Biochemist: An isoleucine on a strand of CheW, a bacterial chemotaxis protein, lies under the CDR-H2 loop of our starting antibody Fv.

The target is: MTVPRIEAEDRDLVLFRSGDLLCGIDVARVQEINRNLDITVVHRAPDYVRGVLNLRGQLLTVIDLRRKLGMESVSIDSNMRVVVVRRDGVEVGLLVDQIVDIITADSLNTEPPPANVAGVGGIFFSAVYKMETALAAVLDLDRVLEK

The starting Fv is: VH: QVQLQESGPGLVAPSQSLSITCTVSGFSLEDYPVNWVRQPPGKGLEWLGMIIFLGHAIYNSALKSRLSISKDNSKSQVFLKMNSLHTDDTARYYCARNDRRYMGYWGQGTTVTVSS VL: DIVLTQSPASLSASVGETVTITCRASGNIEGELAWYQQKQGKSPQLLVYYASNLADGVPSRFSGSGSGTQYSLKINSLQPDDFGSYYCQHTQPPYTFGGGTKLEIK

Predicted complex (target, then binder):
């Protein structure tokens, strides 16, 4: 017979890179990860909007996560993926450099974000997760998707 | 013409293991999660778990210690294994494909009876 | 995990009547709720997603509503084909189903 956990805050994170930064999103917030990189540039969109993607007949706005986090944009390459999330009933894509892994993040190694994470303002993150040799910065999707 | 079809053993003894295969067609397992759901006779639906991208599985918390879900993308098959069977595990077992987060396509289910 | 409580557990109604089935969540689920219909001997079928959107092919006499912890499925002008069981589901993993509502002809 095992003693129940006092608080069940463990969660599965999708880990991915934006530049050299290792980021995470709760798997529960991810609608899909898509390999389609045929993104059409939209004139007059903010510079953090990479463009739109036609996903099975529906247009999806794609956010350039690098630009949103204050990094330089790069040319699309085949390792990149579009991470589809939903906010307020609207689906949005996040262009990320590479999907790394899915892990279970325990609550004991999860901390509030510092004011700065690897040169990126901590406001974009809801937590940091301490791994054996790295930190994963958990995205605050409300802040990342904010205009 | 999305299709899912479950194939299982029918009758299994208590304490043994259950293995069910879901064979899919009309879509790629790389693109869509697949769920396992069971329904005991005369009772409601119980979600068992799902397999998503990168072969990662998410399980019903109460059953997690007994469940294993895996897939073979090249064979278009998803596998459910449940250990340490009880008679309470008697149910119709379904696989179902997510459309985003909603189970839009279901197999017909296969009945598994756990009996001495 | 979110627990969903459906009510009523069973309901008898006549063709032409309007019925409402409720689903209460143990915490705020922010509209992440689907409804399924299951006819006797058949697999479940999606009726409603994201609390209020009808799935393709579902008649407009079905409607879903709610927010927060309180959700409802309403069926106007019941038809003979509407009798069966109805389940709500929390659509953020790990998924959970409500206990079901059996809708019988009377």
């Amino acid at each position: 017979m095992t003693v129940p956990r006092i608080e069940a805050e463990d969660r599965d994170l999708v880990l991915f890179r934006s530049g050299d930064l290792l980021c995470g999103i709760d798997v529960a917030r991810v609608q899909e990860i898509n390999r389609n990189l045929d993104i059409t540039v939209v004139h007059r969109a903010p510079d953090y909007v990479r463009g739109v993607l036609n996903l099975r007949g529906q247009l999806l706005t794609v956010i350039d996560l690098r630009r949103k986090l204050g990094m330089e944009s790069v040319s699309i390459d085949s390792n990149m993926r579009v991470v589809v999330v939903r906010r307020d009933g609207v689906e949005v894509g996040l262009l990320v450099d590479q999907i790394v892994d899915i892990i279970t993040a325990d609550s004991l190694n999860t901390e509030p974000p510092p004011a700065n994470v690897a040169g990126v303002g901590g406001i974009f993150f809801s937590a940091v997760y301490k791994m054996e040799t790295a930190l994963a910065a958990v995205l605050d999707l409300d802040r990342v998707l904010e205009k | 013409q999305v299709q899912l079809q479950e194939s299982g053993p029918g009758l299994v003894a208590p304490s043994q293991s259950l293995s069910i295969t879901c064979t899919v067609s009309g879509f790629s397992l790389e693109d869509y999660p697949v769920n396992w759901v069971r329904q005991p006779p005369g009772k409601g639906l119980e979600w068992l778990g799902m397999i998503i991208f990168l072969g990662h599985a998410i399980y019903n918390s109460a059953l997690k210690s007994r469940l294993s879900i895996s897939k073979d993308n090249s064979k278009s098959q998803v596998f459910l294994k449940m250990n340490s069977l009880h008679t309470d595990d008697t149910a119709r077992y379904y696989c179902a494909r997510n459309d985003r987060r909603y189970m839009g396509y279901w197999g017909q289910g296969t009945t598994v009876t756990v009996s001495s | 995990d979110i627990v969903l409580t459906q009510s009523p557990a069973s309901l008898s109604a006549s063709v032409g009547e309007t019925v409402t089935i409720t689903c209460r969540a143990s915490g705020n689920i922010e509209g992440e709720l689907a409804w399924y219909q299951q006819k006797q001997g058949k697999s479940p079928q999606l009726l409603v997603y994201y609390a209020s959107n009808l799935a393709d092919g579902v008649p407009s006499r079905f409607s879903g509503s709610g927010s927060g912890t309180q959700y409802s499925l309403k069926i106007n002008s019941l038809q003979p084909d509407d009798f069966g069981s109805y389940y709500c589901q929390h659509t953020q993993p790990p998924y959970t189903f409500g206990g079901g509502t059996k809708l019988e002809i009377k």

Structural biologist: That is target Ile102, numbering each chain sequentially and not by an antibody scheme. All structures and outcomes here are computed predictions, not measurements.

Biochemist: Heavy-chain Phe53, in that loop, rests against target Val14, Ile33 and Ile102. What does F53Y do?

Structural biologist: Predicted binding is much stronger, and this candidate becomes the current lead. Tyr53 lies against target Glu32 and Ile33 and hydrogen-bonds to the Ile33 backbone, while heavy-chain His56 gains a bond to the target's Ile102 backbone. The added hydroxyl probably anchors the loop.

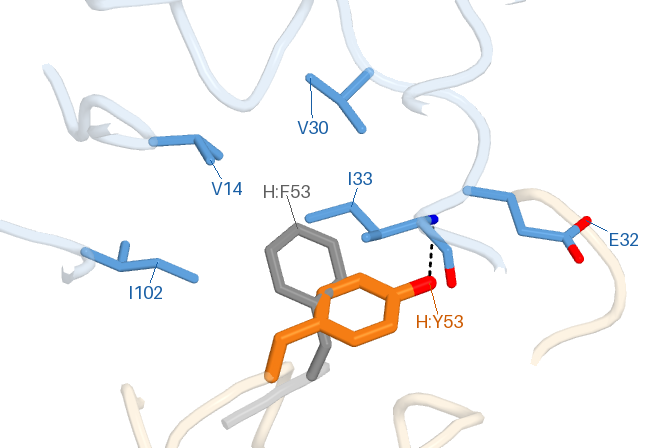
Heavy-chain F53Y near target Glu32, Ile33 and Ile102, with the old side chain gray, the new one orange and target residues blue. The close-ups each come from a single predicted structure, whose polar contacts are dashed; a bond that most other predictions lack is treated as absent in the text.

Biochemist: Heavy-chain Leu54 contacts target Asp101, and light-chain Pro93 grazes target Ala28. What about L54S with P93I?

Structural biologist: The pair comes out far behind in the prediction, with no reliable docking arrangement. Serine may be too small to replace leucine's packing, but either replacement could be responsible.

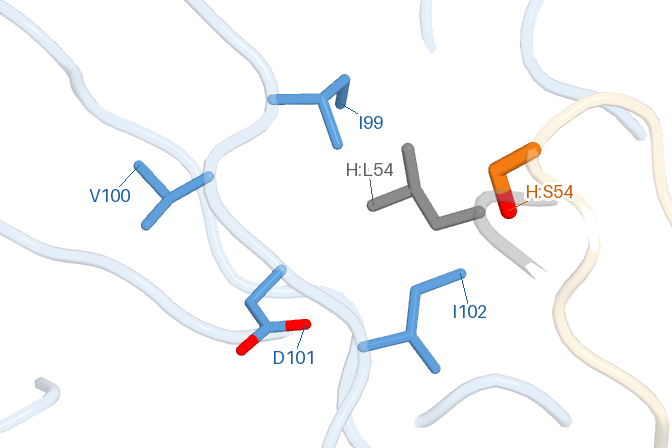
Heavy-chain L54S beside target Val100, Asp101 and Ile102.

Biochemist: Suppose heavy-chain Y53F alters the residue bonded to target Ile33, while light-chain N53S changes one with no lasting contact?

Structural biologist: That is expected to reduce affinity greatly. Phe53 still touches target Ile33, but its backbone bond disappears, as does that of heavy-chain His56. The missing hydroxyl is the likelier cause.

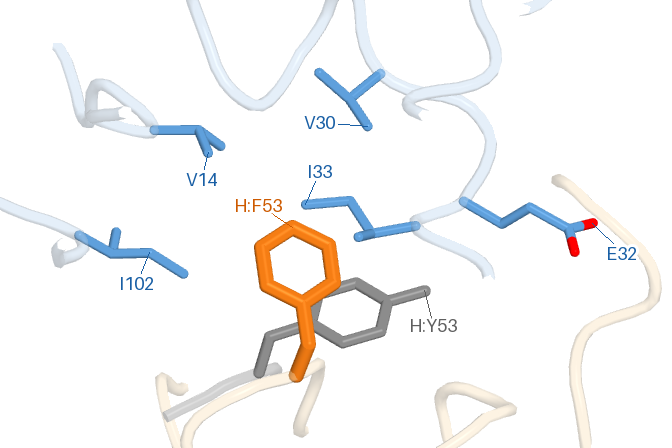
Heavy-chain Y53F among target Glu32, Ile33 and Ile102.

Biochemist: In CDR-H1, heavy-chain Asp31 forms a salt bridge with target Arg35, and heavy-chain Tyr32 brushes target Arg56. How do D31T and Y32M fare?

Structural biologist: They make a much poorer predicted binder. Thr31 touches Arg35 without pairing with its charge, and Met32 has no consistent partner. Losing the salt bridge plausibly matters, though the effects are not separated.

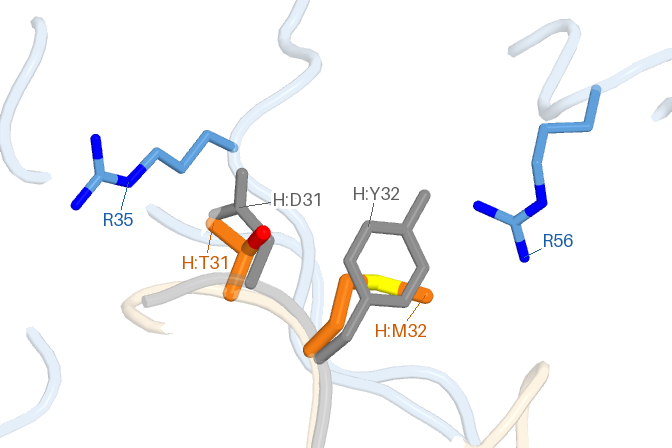
Heavy-chain D31T and Y32M with target Arg35 and Arg56.

Biochemist: Heavy-chain Arg100, in CDR-H3, bridges target Glu32 and Glu91 but sits near the like charge of target Arg56. And R100H?

Structural biologist: Predicted binding is far weaker. Histidine hydrogen-bonds to those residues, but the salt bridges go, along with one between heavy-chain Asp99 and target Arg56. The glutamates apparently favor a long, positive side chain despite the neighboring arginine.

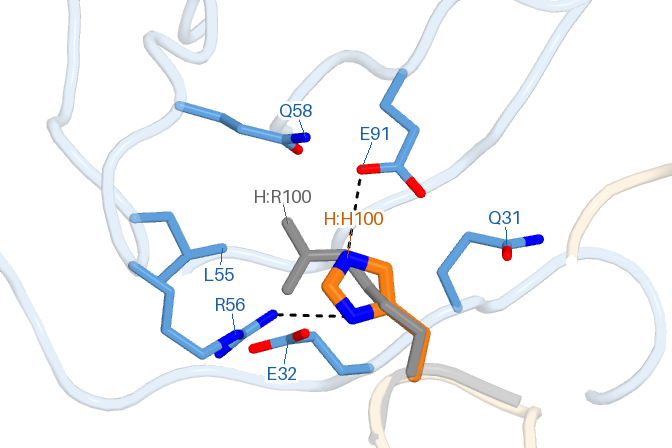
Heavy-chain R100H amid target Glu32, Arg56 and Glu91.

Biochemist: Heavy-chain Arg101 bonds to the target backbone at Val27, Ala28 and Val30, and leans on Ala28 and Gln31. What follows from R101N?

Structural biologist: It is expected to enhance affinity and joins F53Y in the current lead. Asn101 keeps only the Val30 bond, and heavy-chain Asp99 loses its salt bridge, so the contacts don't explain the gain. Perhaps a shorter, neutral side chain costs less to immobilize and bury.

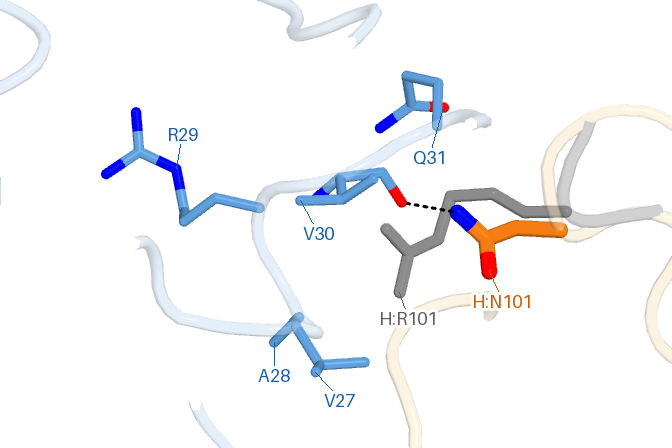
Heavy-chain R101N along target Val27, Ala28, Val30 and Gln31.

Biochemist: Take heavy-chain Y32R with H56M. Tyr32 skims target Arg56, while His56 bonds to target Asp12 and the Ile102 backbone and also contacts Ile103.

Structural biologist: This candidate falls far behind in the prediction and has no dependable placement. Methionine cannot reproduce histidine's hydrogen bonds, and the new arginine might repel target Arg56. Either could contribute.

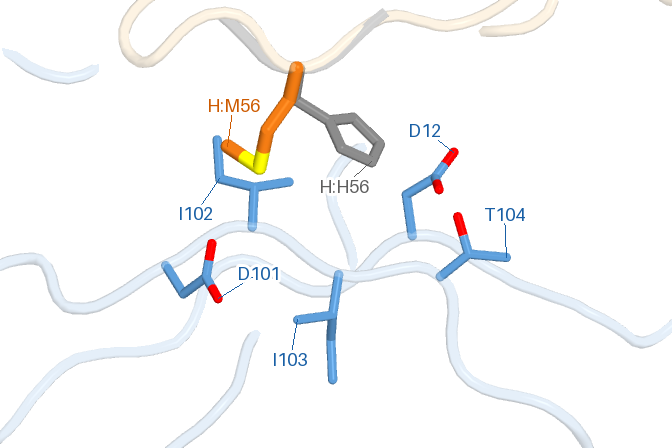
Heavy-chain H56M, overlaid on the earlier design's pose, near target Asp12, Ile102 and Ile103.

Biochemist: Heavy-chain Glu30 pairs with target Arg35, and heavy-chain Tyr53 holds the target's Ile33 backbone. What happens with E30D plus Y53F?

Structural biologist: Modelled binding is much weaker. The shorter Asp30 hardly reaches Arg35, and Phe53 settles against target Val14, Ile33 and Ile102 without the backbone bond. New hydrogen bonds elsewhere seem not to compensate.

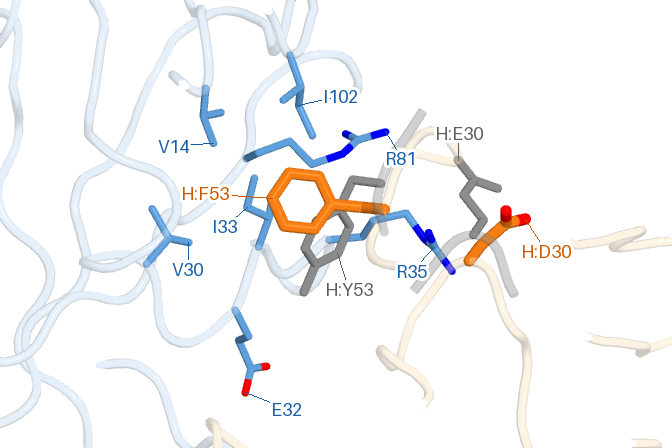
Heavy-chain Y53F and E30D with target Val14, Ile33, Arg35 and Ile102.

Biochemist: And heavy-chain Y53F, at that same Ile33 contact, with heavy-chain G55D, where glycine has no regular partner?

Structural biologist: That is a poorer predicted binder. Asp55 finds no partner either, and Phe53 again packs without the backbone bond. The recurring pattern points to the hydroxyl, although G55D may contribute.

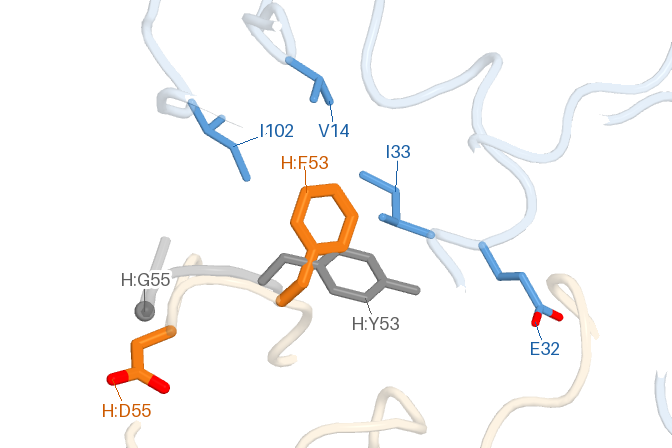
Heavy-chain Y53F and G55D near target Val14, Ile33 and Ile102.

Biochemist: How about heavy-chain Y32P and I58L? Tyr32 is just within reach of target Arg56, and Ile58 rests on target Asp12.

Structural biologist: Together they are expected to reduce affinity. The antibody shifts, Leu58 only grazes target Asp12 and Val27, and heavy-chain Tyr53 loses its backbone bond. Proline might reshape CDR-H1, but the shift cannot be assigned to one replacement.

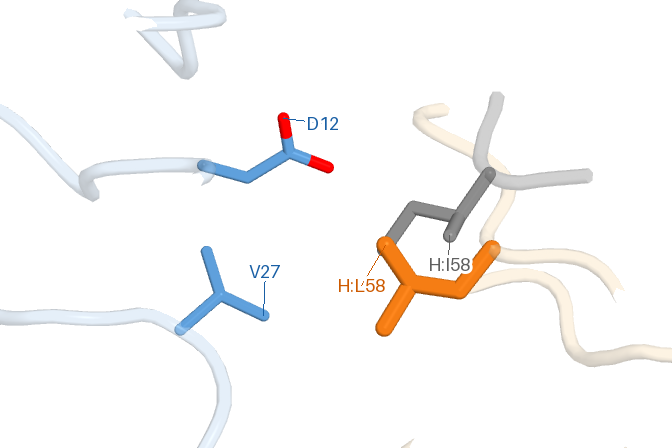
Heavy-chain I58L beside target Asp12 and Val27.

Biochemist: Heavy-chain Ile52 sits against target Val27 and Ile102, while heavy-chain Ala57 makes no persistent contact. What do I52L and A57P give?

Structural biologist: They come out ahead in the prediction, and both enter the current lead. Leu52 keeps the same partners and Pro57 gains none, so the contacts offer no explanation. Leucine may fit more comfortably, or proline may stiffen the loop.

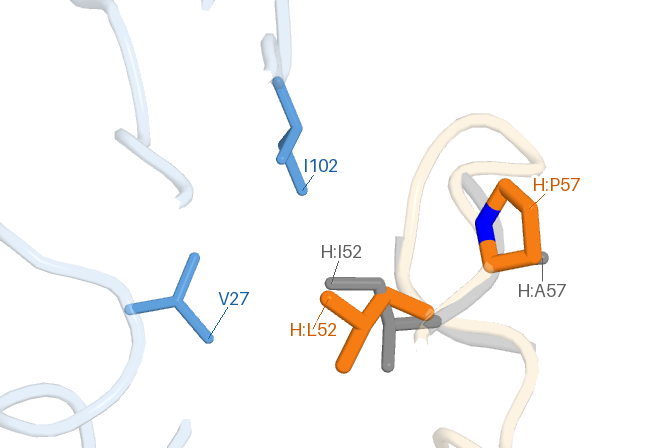
Heavy-chain I52L and A57P with target Val27 and Ile102.

Biochemist: Heavy-chain Tyr53 now touches target Glu32, Ile33 and Ile102, keeping its backbone bond. What about Y53L?

Structural biologist: Predicted binding is far weaker, and no convincing complex emerges. Leucine has neither ring nor hydroxyl, which suggests that hydrophobicity alone is insufficient here.

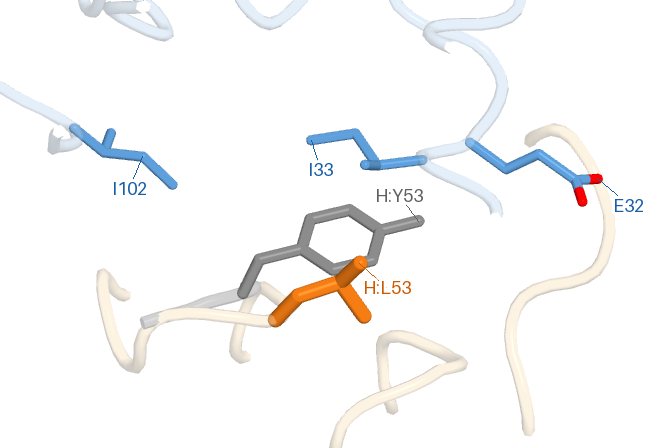
Heavy-chain Y53L near target Glu32, Ile33 and Ile102.

Biochemist: Consider heavy-chain H56F with light-chain E32S. The histidine bonds to target Asp12 and Ile102, and the glutamate pairs with target Arg86.

Structural biologist: The result is a much poorer predicted binder. Phe56 preserves the packing but not the hydrogen bonds, and Ser32 scarcely meets Arg86. Either polar loss could outweigh the contacts gained elsewhere.

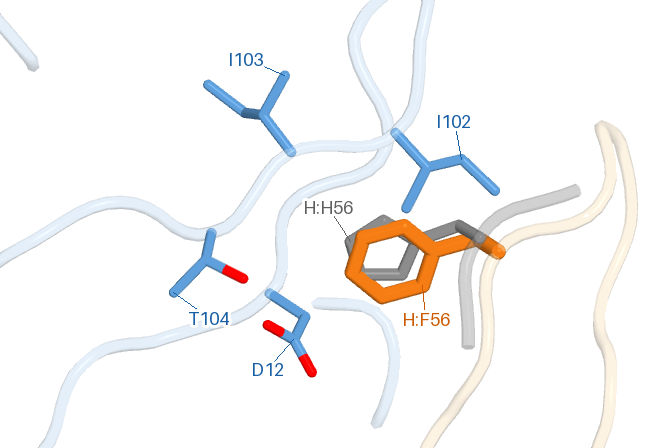
Heavy-chain H56F beside target Asp12, Ile102 and Ile103.

Biochemist: Heavy-chain Leu54 and Ile58 lie against target Asp101 and Asp12, respectively. How does L54V with I58N do?

Structural biologist: It lands far behind in the prediction, without a trustworthy binding geometry. Shorter valine and polar asparagine may each weaken the packing of CDR-H2.

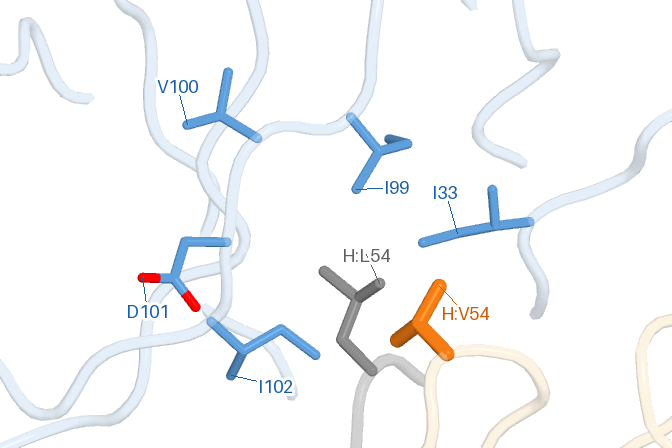
Heavy-chain L54V near target Ile33, Asp101 and Ile102.

Biochemist: And heavy-chain L54R alone, at that contact with target Asp101?

Structural biologist: Predicted binding is essentially unchanged, so the current lead keeps leucine. Arg54 still lies against Asp101 and adds a bond to the target's Val100 backbone. Its long aliphatic stem probably substitutes for leucine.

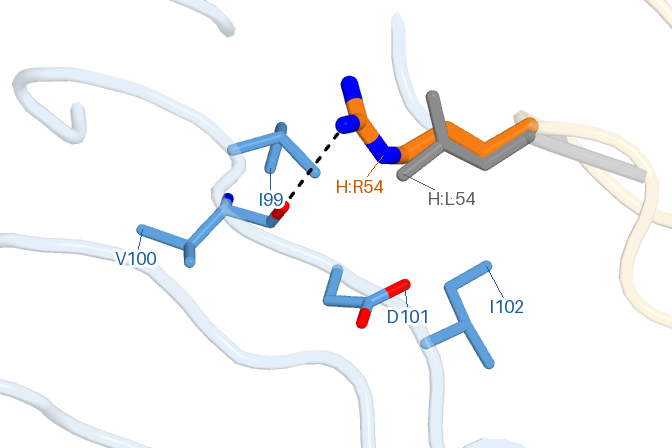
Heavy-chain L54R beside target Val100 and Asp101.

Biochemist: What of heavy-chain H56T and N101Y? His56 bonds to target Asp12 and Ile102, and Asn101 to the target's Val30 backbone.

Structural biologist: They are expected to reduce affinity sharply, and the antibody's position becomes uncertain. Threonine may not reach histidine's partners, or tyrosine may crowd the target backbone.

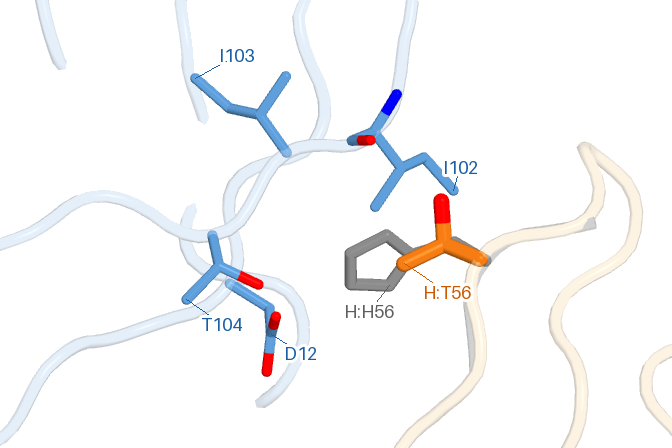
Heavy-chain H56T, overlaid on the earlier design's pose, near target Asp12, Ile102 and Ile103.

Biochemist: Which candidate is best overall?

Structural biologist: The one carrying heavy-chain I52L, F53Y, A57P and R101N, a far better predicted binder than the start.

Its sequence is: VH: QVQLQESGPGLVAPSQSLSITCTVSGFSLEDYPVNWVRQPPGKGLEWLGMILYLGHPIYNSALKSRLSISKDNSKSQVFLKMNSLHTDDTARYYCARNDRNYMGYWGQGTTVTVSS VL: DIVLTQSPASLSASVGETVTITCRASGNIEGELAWYQQKQGKSPQLLVYYASNLADGVPSRFSGSGSGTQYSLKINSLQPDDFGSYYCQHTQPPYTFGGGTKLEIK

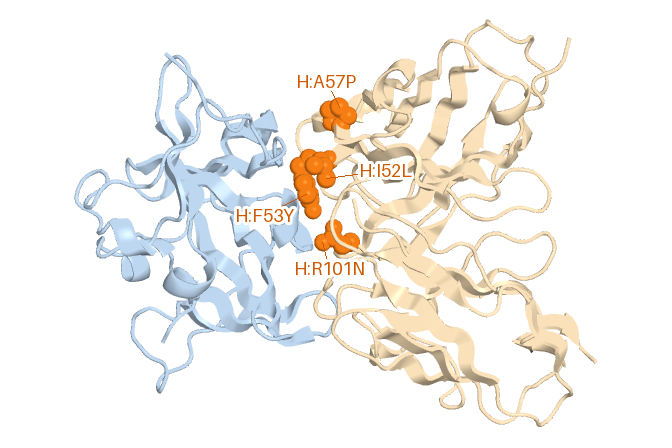
The whole final complex, with the target pale blue, the binder pale orange and side chains that differ from the start as orange spheres.

Biochemist: So what does this target want from a binder?

Structural biologist: The predictions favor a CDR-H2 that combines packing with hydrogen bonds to the target backbone. The clearest case is heavy-chain Tyr53 at target Ile33. Heavy-chain His56 appears to serve similarly at target Ile102 while also bonding to Asp12, though it is never replaced alone. Heavy-chain Leu52 and Pro57 are favored as a pair, and position 54 accepts leucine or arginine.

In CDR-H3, they favor heavy-chain Arg100 between target Glu32 and Glu91, and asparagine over arginine at heavy-chain 101. The best candidate also keeps acids facing target arginines: heavy-chain Glu30 and Asp31 at Arg35, and light-chain Glu32 at Arg86.

The predictions argue against losing the hydroxyl at heavy-chain 53 or the arginine at heavy-chain 100. Less certainly, since these replacements come in pairs, they also disfavor shortening or neutralizing those acids, shrinking heavy-chain Leu54, or replacing heavy-chain Tyr32, His56 or Ile58.